Designing an antibody Fv against an ArsR-family regulator

The target was an ArsR-family DNA-binding transcriptional regulator from Actinomycetes.

Target sequence: MTDFDADSWAARFTLLSDPTRLRLVAEMHAHPGSTVAELAAAVGITENAASQSIRALRDQGWVRSEKAGRMVRYEVVGDAIVHRILHDIIGVGHIAPGHGHDHAHP

Starting Fv, with heavy (H:) and light (L:) chains each numbered sequentially: VH: EVKLLESGPGLVAPSESLSITCTISGFSLTDHSVSWIRQPPGKGLEWLGVIYKDGSTRFNSLFKSRLSITRDNSKSQVFLEMDSLQTDDTAMYYCAKTNDDGAMDYWGQGTSVTVSS VL: EIVMTQSPKFMSTSIGDRVNITCKATQNVLDQVTWYQQKPGQSPQALIFLASKRHTGVPARFTGSGSGTDFTLTINNVKSEDLADYFCLQNYQVPETFGSGTKLEIK

Structure prediction before any mutation:
């Protein structure tokens, strides 16, 4: 595995060592397009704390943002590796029986 | 220059309602959050709630439905309402600007509220 | 709710001393801790935010450290104007919660 960057992945996984950040990611996975206010309320943290955690998660390639007018909406990045890791950890995939992953419904 | 000033009734009878106005200058309510805090005489600080820049509110669960926080952006005012006051609600009441990092970086001078019959 | 256990409750010190005030959170609050100073008869004023960043105009002799659950405010070279109550606040979870405070007196 000559292309494996352990330092980069260690930094990315360090962000997920906090249960609240995991819950934020899980919430964004279940409800793509959530706002900071919605995410903060869902996990029981302040909007300032949510904004800081989400910024860190975005900077390390876990989540992405999209501006919609004055609102910013968040979701898990479309990267196949990130998607596979999160799907296996969160386990929220099986809506369609034959294929068993969270891509069954848009 | 950032400033906050609380204006309240001073004296309130038990079981009555409290209304406090926070008048701000030097920032916009759509850019920064405003938090409410109280300090009973000779005691520590107690967080009551916040109105965020997007207009959403969060409250300390100890006060549940007794609290309401609203604002008028055009008048640069934030309002705290508290119902069913008792003598242990006697305190200094503060409003404070909360920055993007979650710190209450500017406080009003506070307004004293005494609940007594 | 997250309880912030602050110690000591009371400290008497001399000008020029170093003072440490600690806060322990019952849960991980990352770096979401702010330290406040309240001088007699005044409103609280922010000293340190994000556990270690000094607020504008705060002297360098005030420093903050820690992360997770253990936080410290250090006052180096204590001056007479440092007579005050000091409070920590966690702003990670709702409700936000203050420590019980430390009264610093100068001999």
């Amino acid at each position: 595995m000559t292309d494996f960057d352990a330092d980069s992945w260690a930094a990315r996984f360090t962000l997920l060592s906090d249960p609240t950040r995991l819950r934020l990611v899980a919430e964004m996975h279940a409800h793509p397009g959530s706002t900071v206010a919605e995410l903060a309320a869902a996990v029981g943290i302040t909007e300032n704390a949510a904004s800081q955690s989400i910024r860190a998660l975005r900077d390390q390639g876990w989540v992405r943002s999209e501006k919609a007018g004055r609102m910013v909406r968040y979701e898990v990045v479309g990267d196949a590796i990130v998607h596979r890791i999160l799907h296996d950890i969160i386990g929220v995939g099986h809506i369609a029986p034959g294929h068993g992953h969270d891509h069954a419904h848009p | 220059e950032v400033k906050l000033l609380e204006s309240g009734p001073g004296l309130v009878a038990p079981s009555e309602s409290l209304s406090i106005t926070c008048t701000i200058s030097g920032f916009s309510l759509t850019d920064h959050s405003v938090s409410w805090i109280r300090q009973p005489p000779g005691k520590g600080l107690e967080w009551l709630g916040v109105i965020y820049k997007d207009g959403s509110t969060r409250f300390n669960s100890l006060f549940k439905s007794r609290l309401s926080i609203t604002r008028d952006n055009s008048k640069s005012q934030v309002f705290l309402e508290m119902d069913s006051l008792q003598t242990d609600d006697t305190a200094m009441y503060y409003c404070a600007k909360t920055n993007d990092d979650g710190a209450m970086d500017y406080w009003g001078q506070g307004t004293s509220v005494t609940v007594s019959s | 709710e997250i309880v912030m256990t602050q110690s000591p409750k009371f400290m008497s010190t001399s000008i020029g001393d170093r003072v440490n005030i600690t806060c322990k959170a019952t849960q991980n609050v990352l770096d979401q801790v702010t330290w406040y100073q309240q001088k007699p008869g005044q409103s609280p004023q922010a000293l340190i935010f994000l556990a270690s960043k000094r607020h504008t105009g705060v002297p360098a002799r005030f420093t903050g450290s820690g992360s997770g659950t253990d936080f410290t405010l250090t006052i180096n070279n204590v001056k007479s104007e440092d007579l005050a109550d000091y409070f920590c606040l966690q702003n990670y979870q709702v409700p936000e919660t203050f420590g019980s405070g430390t009264k610093l007196e100068i001999k």

Every structure and every verdict on binding here came from prediction, not measurement.

The first design combined L:Leu30→Asp and L:Gln32→Phe in CDR-L1. The leucine had rested against target Asp18, and the glutamine against Ala49. The pair gave a predicted gain and became the running best. L:Asp30 formed a salt bridge with target Arg21, while L:Phe32 spread across Asn48, Ala49 and Gln52. Elsewhere, L:Asn28 gained a hydrogen bond to Asp18 and H:Arg58 reached Ala41, although H:Asp101 lost its bond to Gln52. Charge pairing and broader packing may both have helped.

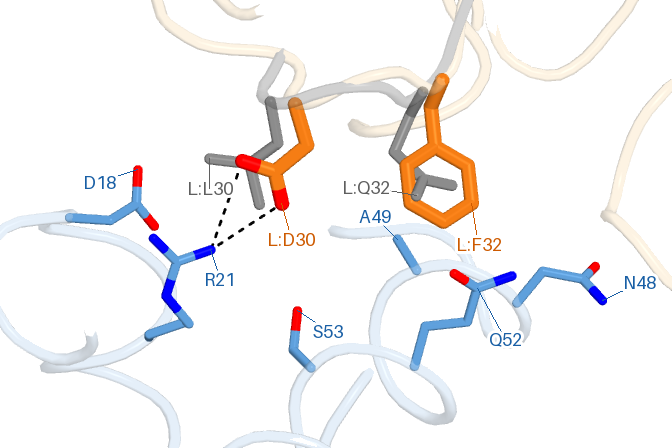
L:Leu30→Asp and L:Gln32→Phe near target Asp18, Arg21, Asn48, Ala49 and Gln52, with old side chains gray, new ones orange and target residues blue. In every panel, a dashed line is a polar contact in that particular model; some don't hold up in repeat predictions, and the text doesn't count them.

The second design tried L:Phe32→Trp with L:Val94→Ser. In CDR-L3, the valine had packed against target Thr46 and shared a backbone hydrogen bond with Gly44. Predicted affinity fell steeply, and both changes were dropped. The Fv found no reliable placement on the target, so the contacts could not show which change was responsible.

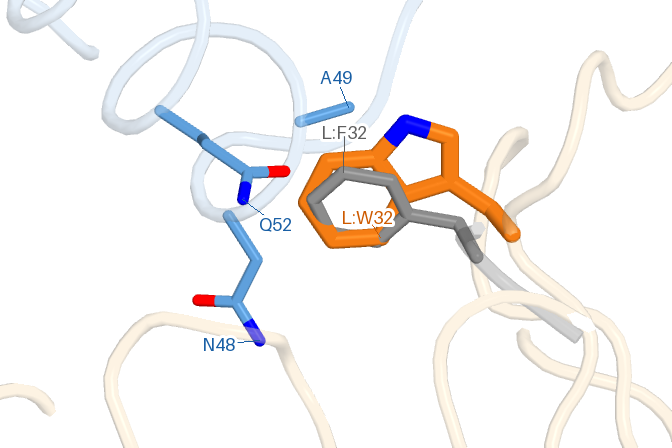
L:Phe32→Trp beside target Asn48, Ala49 and Gln52.

Next came L:Phe32→Tyr, adding a hydroxyl to the ring over target Asn48, Ala49 and Gln52, and H:Asp54→Thr, removing a CDR-H2 negative charge close to Glu47. This design was predicted to bind worse and was set aside. The threonine only grazed Glu47, the tyrosine kept Ala49 and Gln52 but not Asn48, and H:Arg58 left Ala41. Lost packing may have outweighed any relief of repulsion.

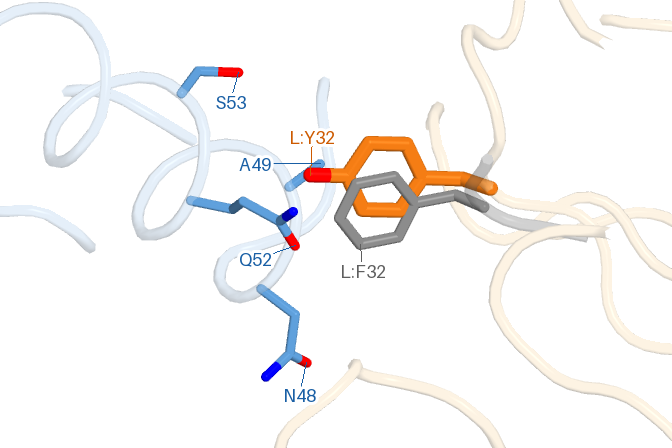
L:Phe32→Tyr with target Asn48, Ala49, Gln52 and Ser53.

The fourth design paired L:Phe32→Trp with H:Gly102→Leu, at a CDR-H3 position that just brushed target Asn48. The result was a large predicted loss, and neither change was kept. Tryptophan covered the same three residues as phenylalanine, leucine added no real contact, and L:Val94 lost its backbone bond to Gly44. The added bulk perhaps disturbed the seating of the loops.

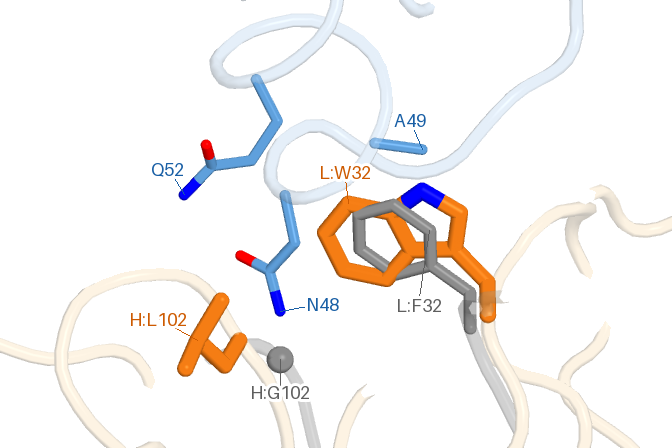
L:Phe32→Trp and H:Gly102→Leu near target Asn48, Ala49 and Gln52.

H:Arg58→Glu was then made alone. This CDR-H2 arginine had lain against target Ala41 and hydrogen-bonded to the backbone of Ile45. The change was computed to be unfavorable, so arginine stayed. Glutamate made no lasting contact, probably because it is shorter and cannot donate a hydrogen bond to a backbone carbonyl.

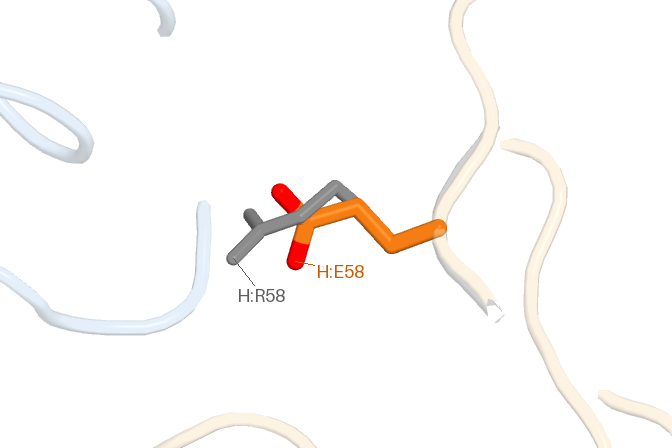
H:Arg58→Glu, with the old binder laid onto the new pose and no target residue close enough to be drawn.

The sixth design introduced H:Tyr52→Asp and L:Asp30→Phe. The CDR-H2 tyrosine had packed on target Glu47 and bonded to its backbone, while the aspartate had paired with Arg21. Predicted affinity fell, leaving the running best unchanged. H:Asp52 still touched Glu47 but brought a like charge to it, and L:Phe30 lay against Asp18 with no salt bridge. L:Tyr92 reached Ile45, but the hydrogen bonds from H:Ser56 to Glu47 and L:Asn28 to Asp18 disappeared, as did L:Phe32's contact with Asn48. Poorer charge matching at either site could explain the result.

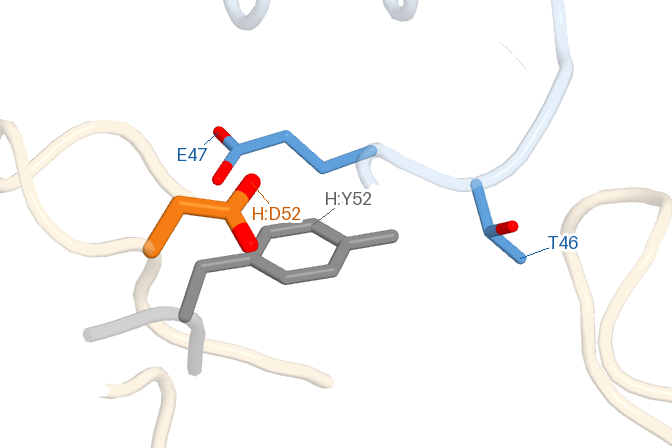
H:Tyr52→Asp beside target Thr46 and Glu47.

The seventh design isolated L:Val94→Ser, at the residue that met target Gly44 and Thr46. It was predicted to impair binding severely and was discarded. Again no dependable pose emerged, so this change alone could account for the second design's loss. Serine can make the same backbone bond, which suggests that valine's branched, nonpolar side chain mattered, by packing on Thr46 or by holding the loop in shape.

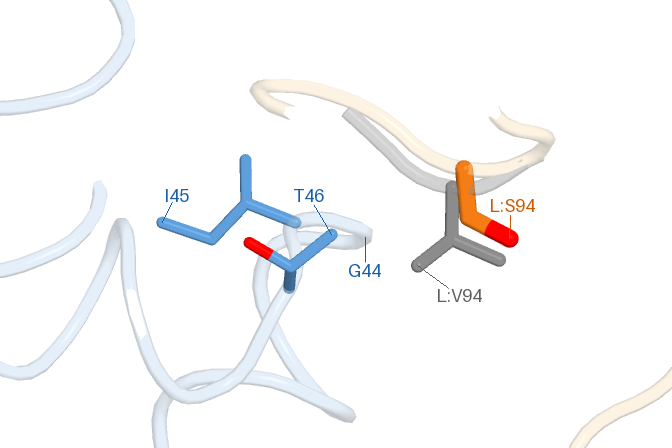
L:Val94→Ser beside target Gly44, Ile45 and Thr46.

In the eighth design, L:Asp30→Leu replaced the partner of target Arg21, and L:Tyr92→Ala shortened a CDR-L3 residue. That tyrosine had hydrogen-bonded to Asp18, packed on Thr20 and Ala49, and joined Thr46 backbone to backbone. A large predicted loss ruled the pair out. The model could not settle on a bound arrangement. Since the starting design had docked with L:Leu30, removing the tyrosine side chain was the likelier cause, though it was not tested alone.

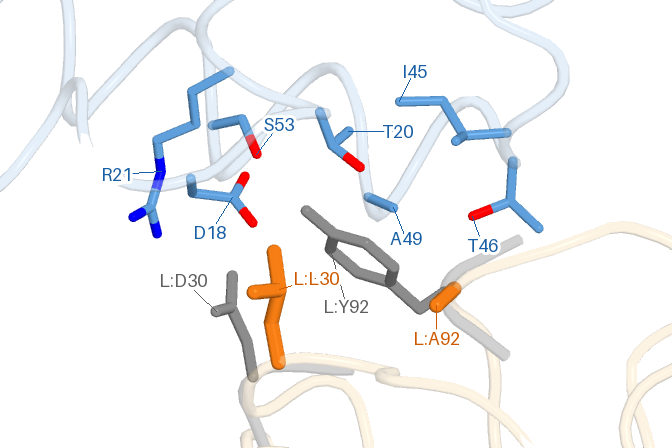
L:Tyr92→Ala and L:Asp30→Leu near target Asp18, Thr20, Arg21, Thr46 and Ala49.

The ninth design joined H:Thr98→Tyr, at a CDR-H3 residue only skimming target Asn48, with L:Asp30→Met, opposite Arg21. It was predicted to bind much worse and went no further. The tyrosine found no stable partner. Methionine rested on Asp18, and both the salt bridge and L:Asn28's hydrogen bond were gone. Those losses probably contributed, but the contacts did not explain so large a fall.

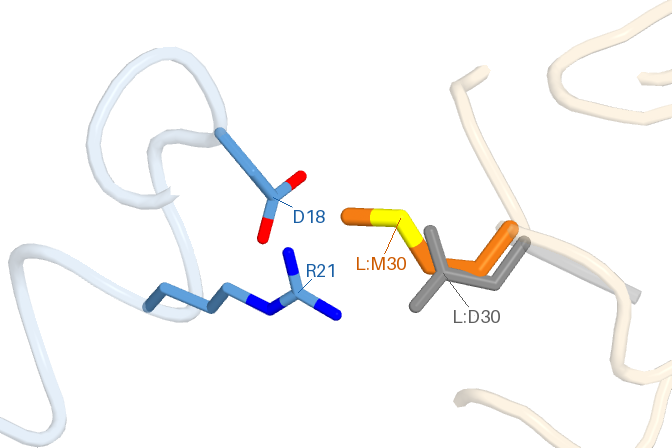
L:Asp30→Met with target Asp18 and Arg21.

The tenth design made H:Arg58→Lys, at the contact with target Ala41 and Ile45, and H:Asn99→Asp, at a CDR-H3 residue then in marginal contact with Asn48. Together they were computed to be strongly unfavorable and were rejected. Neither new residue held on to the target, and L:Val94 lost its bond to Gly44. Lysine preserved the charge but not the contacts, suggesting that arginine's reach and flat guanidinium group counted, although H:Asp99 may have shared the blame.

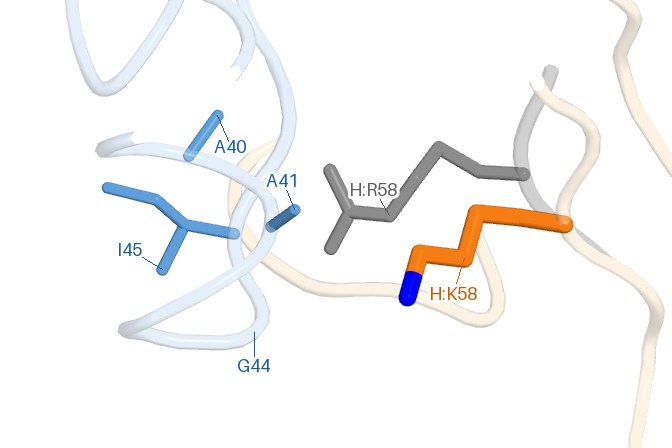
H:Arg58→Lys near target Ala40, Ala41, Gly44 and Ile45.

The eleventh design carried H:Tyr52→Asn and L:Tyr92→Arg. The first tyrosine had contacted target Glu47, and the second Asp18, Thr20, Thr46 and Ala49. Predicted affinity rose, making this the running best. H:Asn52 packed on Glu47 and hydrogen-bonded to it, without the repulsion aspartate had brought. L:Arg92 formed a salt bridge with Asp18 and kept the tyrosine's packing and backbone bond, despite lying near the like charge of Arg21. Each residue plausibly suited its acidic neighbor, but their contributions could not be separated.

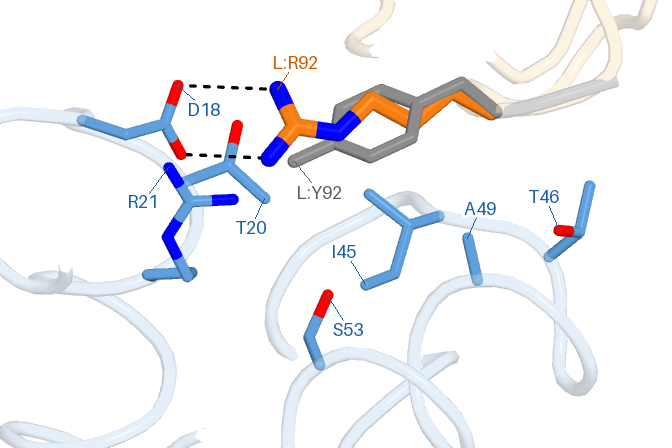
L:Tyr92→Arg among target Asp18, Thr20, Arg21, Thr46 and Ala49.

The twelfth design changed only L:Gln93→Phe, where the CDR-L3 glutamine had scarcely reached target Gly44 and Ile45. This was predicted to improve binding and was adopted as the running best. The ring packed against Thr20 and Ile45, while H:Arg58 gave up a hydrogen bond to the backbone of Ala40. The benefit probably came from covering nonpolar surface that glutamine had left largely unused.

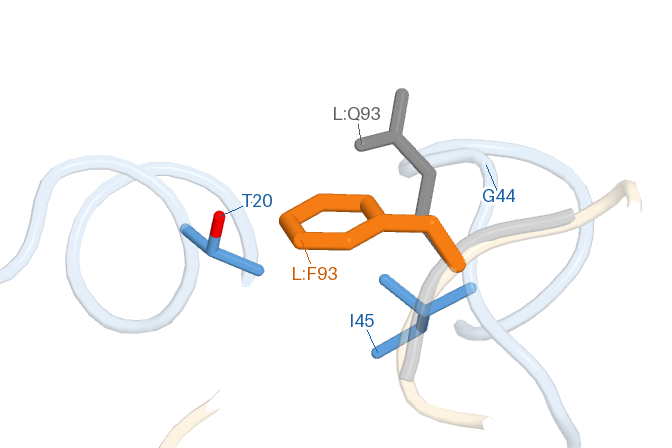
L:Gln93→Phe with target Thr20, Gly44 and Ile45.

The thirteenth design coupled L:Phe93→Gln, removing the ring from target Thr20 and Ile45, with L:His55→Tyr, at a CDR-L2 position without a regular target contact. The outcome was a predicted loss, so the twelfth design stood. L:Tyr55 remained out of contact and glutamine again only brushed Gly44 and Ile45, consistent with the value of the ring's packing.

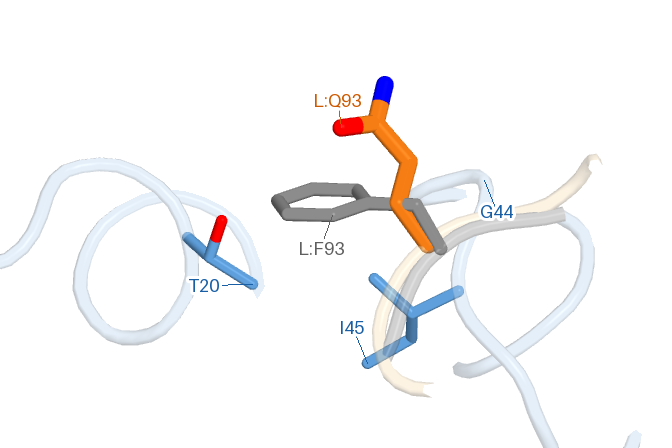
L:Phe93→Gln with target Thr20, Gly44 and Ile45.

The fourteenth design used H:Asp100→Tyr and L:Asp30→Arg. The CDR-H3 aspartate had bonded through its backbone to target Asn48, while L:Asp30 had paired with Arg21 and sat near the negative Asp18. The combination was predicted to impair binding and was not retained. H:Tyr100 kept the backbone bond. L:Arg30 hydrogen-bonded to Gln52 but placed a positive charge by Arg21, and L:Asn28 lost Asp18. Trading attraction for repulsion was the likely cost.

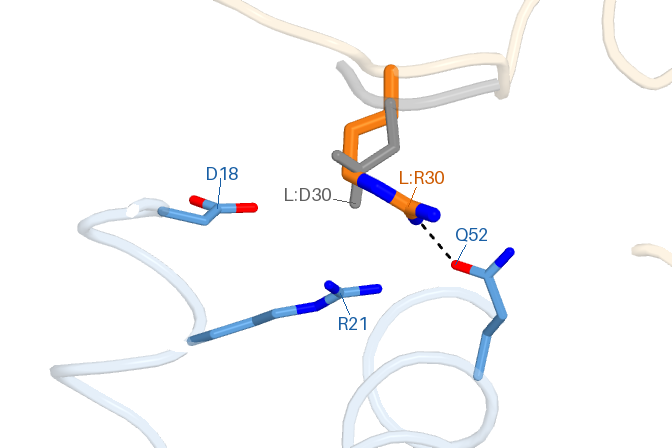
L:Asp30→Arg near target Asp18, Arg21 and Gln52.

The fifteenth design combined L:Asp30→Gly, opposite target Arg21, with L:Asn91→Leu, at a CDR-L3 residue whose backbone bonded to Thr46. Predicted affinity dropped sharply, and the running best stood. Glycine hardly reached Asp18, while leucine kept the backbone bond and packed on Asn48. The pose shifted: L:Asp31 took over the salt bridge to Arg21, and H:Asp101 bonded to Gln52 and paired with Arg55. However, H:Ser56 lost Glu47, and H:Arg58 lost Ala41 and Ile45. The new contacts apparently could not replace this CDR-H2 hold.

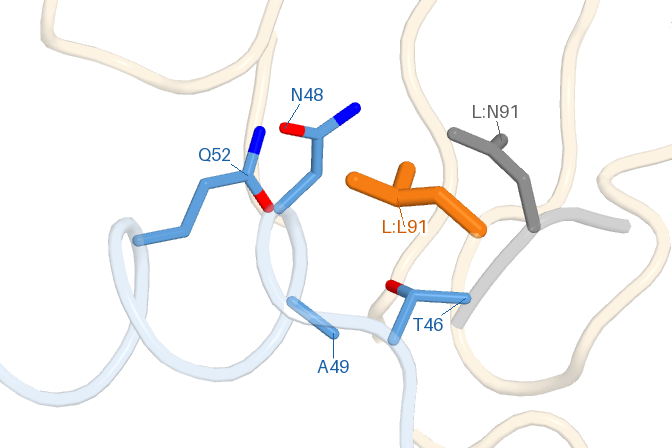
L:Asn91→Leu near target Thr46, Asn48, Ala49 and Gln52.

The twelfth design was the best overall, with a confidently modelled interface and a large predicted gain over the start. It carried H:Tyr52→Asn, L:Leu30→Asp, L:Gln32→Phe, L:Tyr92→Arg and L:Gln93→Phe.

Final sequence: VH: EVKLLESGPGLVAPSESLSITCTISGFSLTDHSVSWIRQPPGKGLEWLGVINKDGSTRFNSLFKSRLSITRDNSKSQVFLEMDSLQTDDTAMYYCAKTNDDGAMDYWGQGTSVTVSS VL: EIVMTQSPKFMSTSIGDRVNITCKATQNVDDFVTWYQQKPGQSPQALIFLASKRHTGVPARFTGSGSGTDFTLTINNVKSEDLADYFCLQNRFVPETFGSGTKLEIK

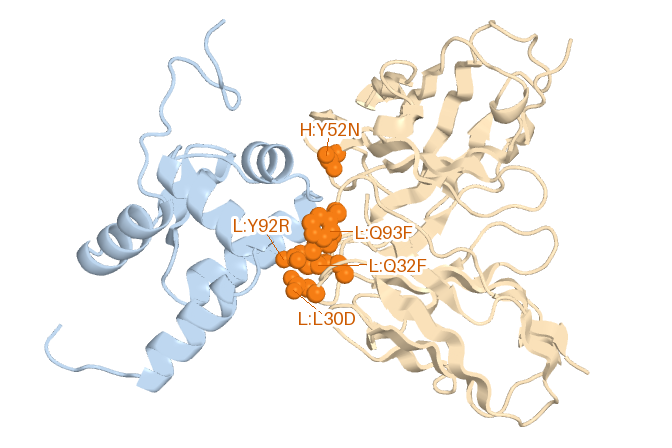
The final complex, with the target pale blue, the binder pale orange and side chains that differ from the start as orange spheres.

The predictions favor a binder whose CDR-L3 lies along the target's Gly44–Thr46 loop, making backbone bonds from L:Asn91, L:Arg92 and L:Val94. The clearest side-chain preferences, each tested alone, are valine over serine at L:94, phenylalanine over glutamine at L:93 against Thr20 and Ile45, and arginine over glutamate at H:58 against Ala41 and the Ile45 backbone.

Paired changes further favor an acid at L:30 for target Arg21, a long basic side chain at L:92 for Asp18, phenylalanine at L:32 over Ala49 and Gln52, and a neutral hydrogen-bond donor at H:52 that joins H:Ser56 on Glu47. The predictions argue against shrinking L:92 or L:94, enlarging L:Phe32, adding bulk to CDR-H3, substituting lysine at H:58, and placing an acid at H:52 or a base at L:30.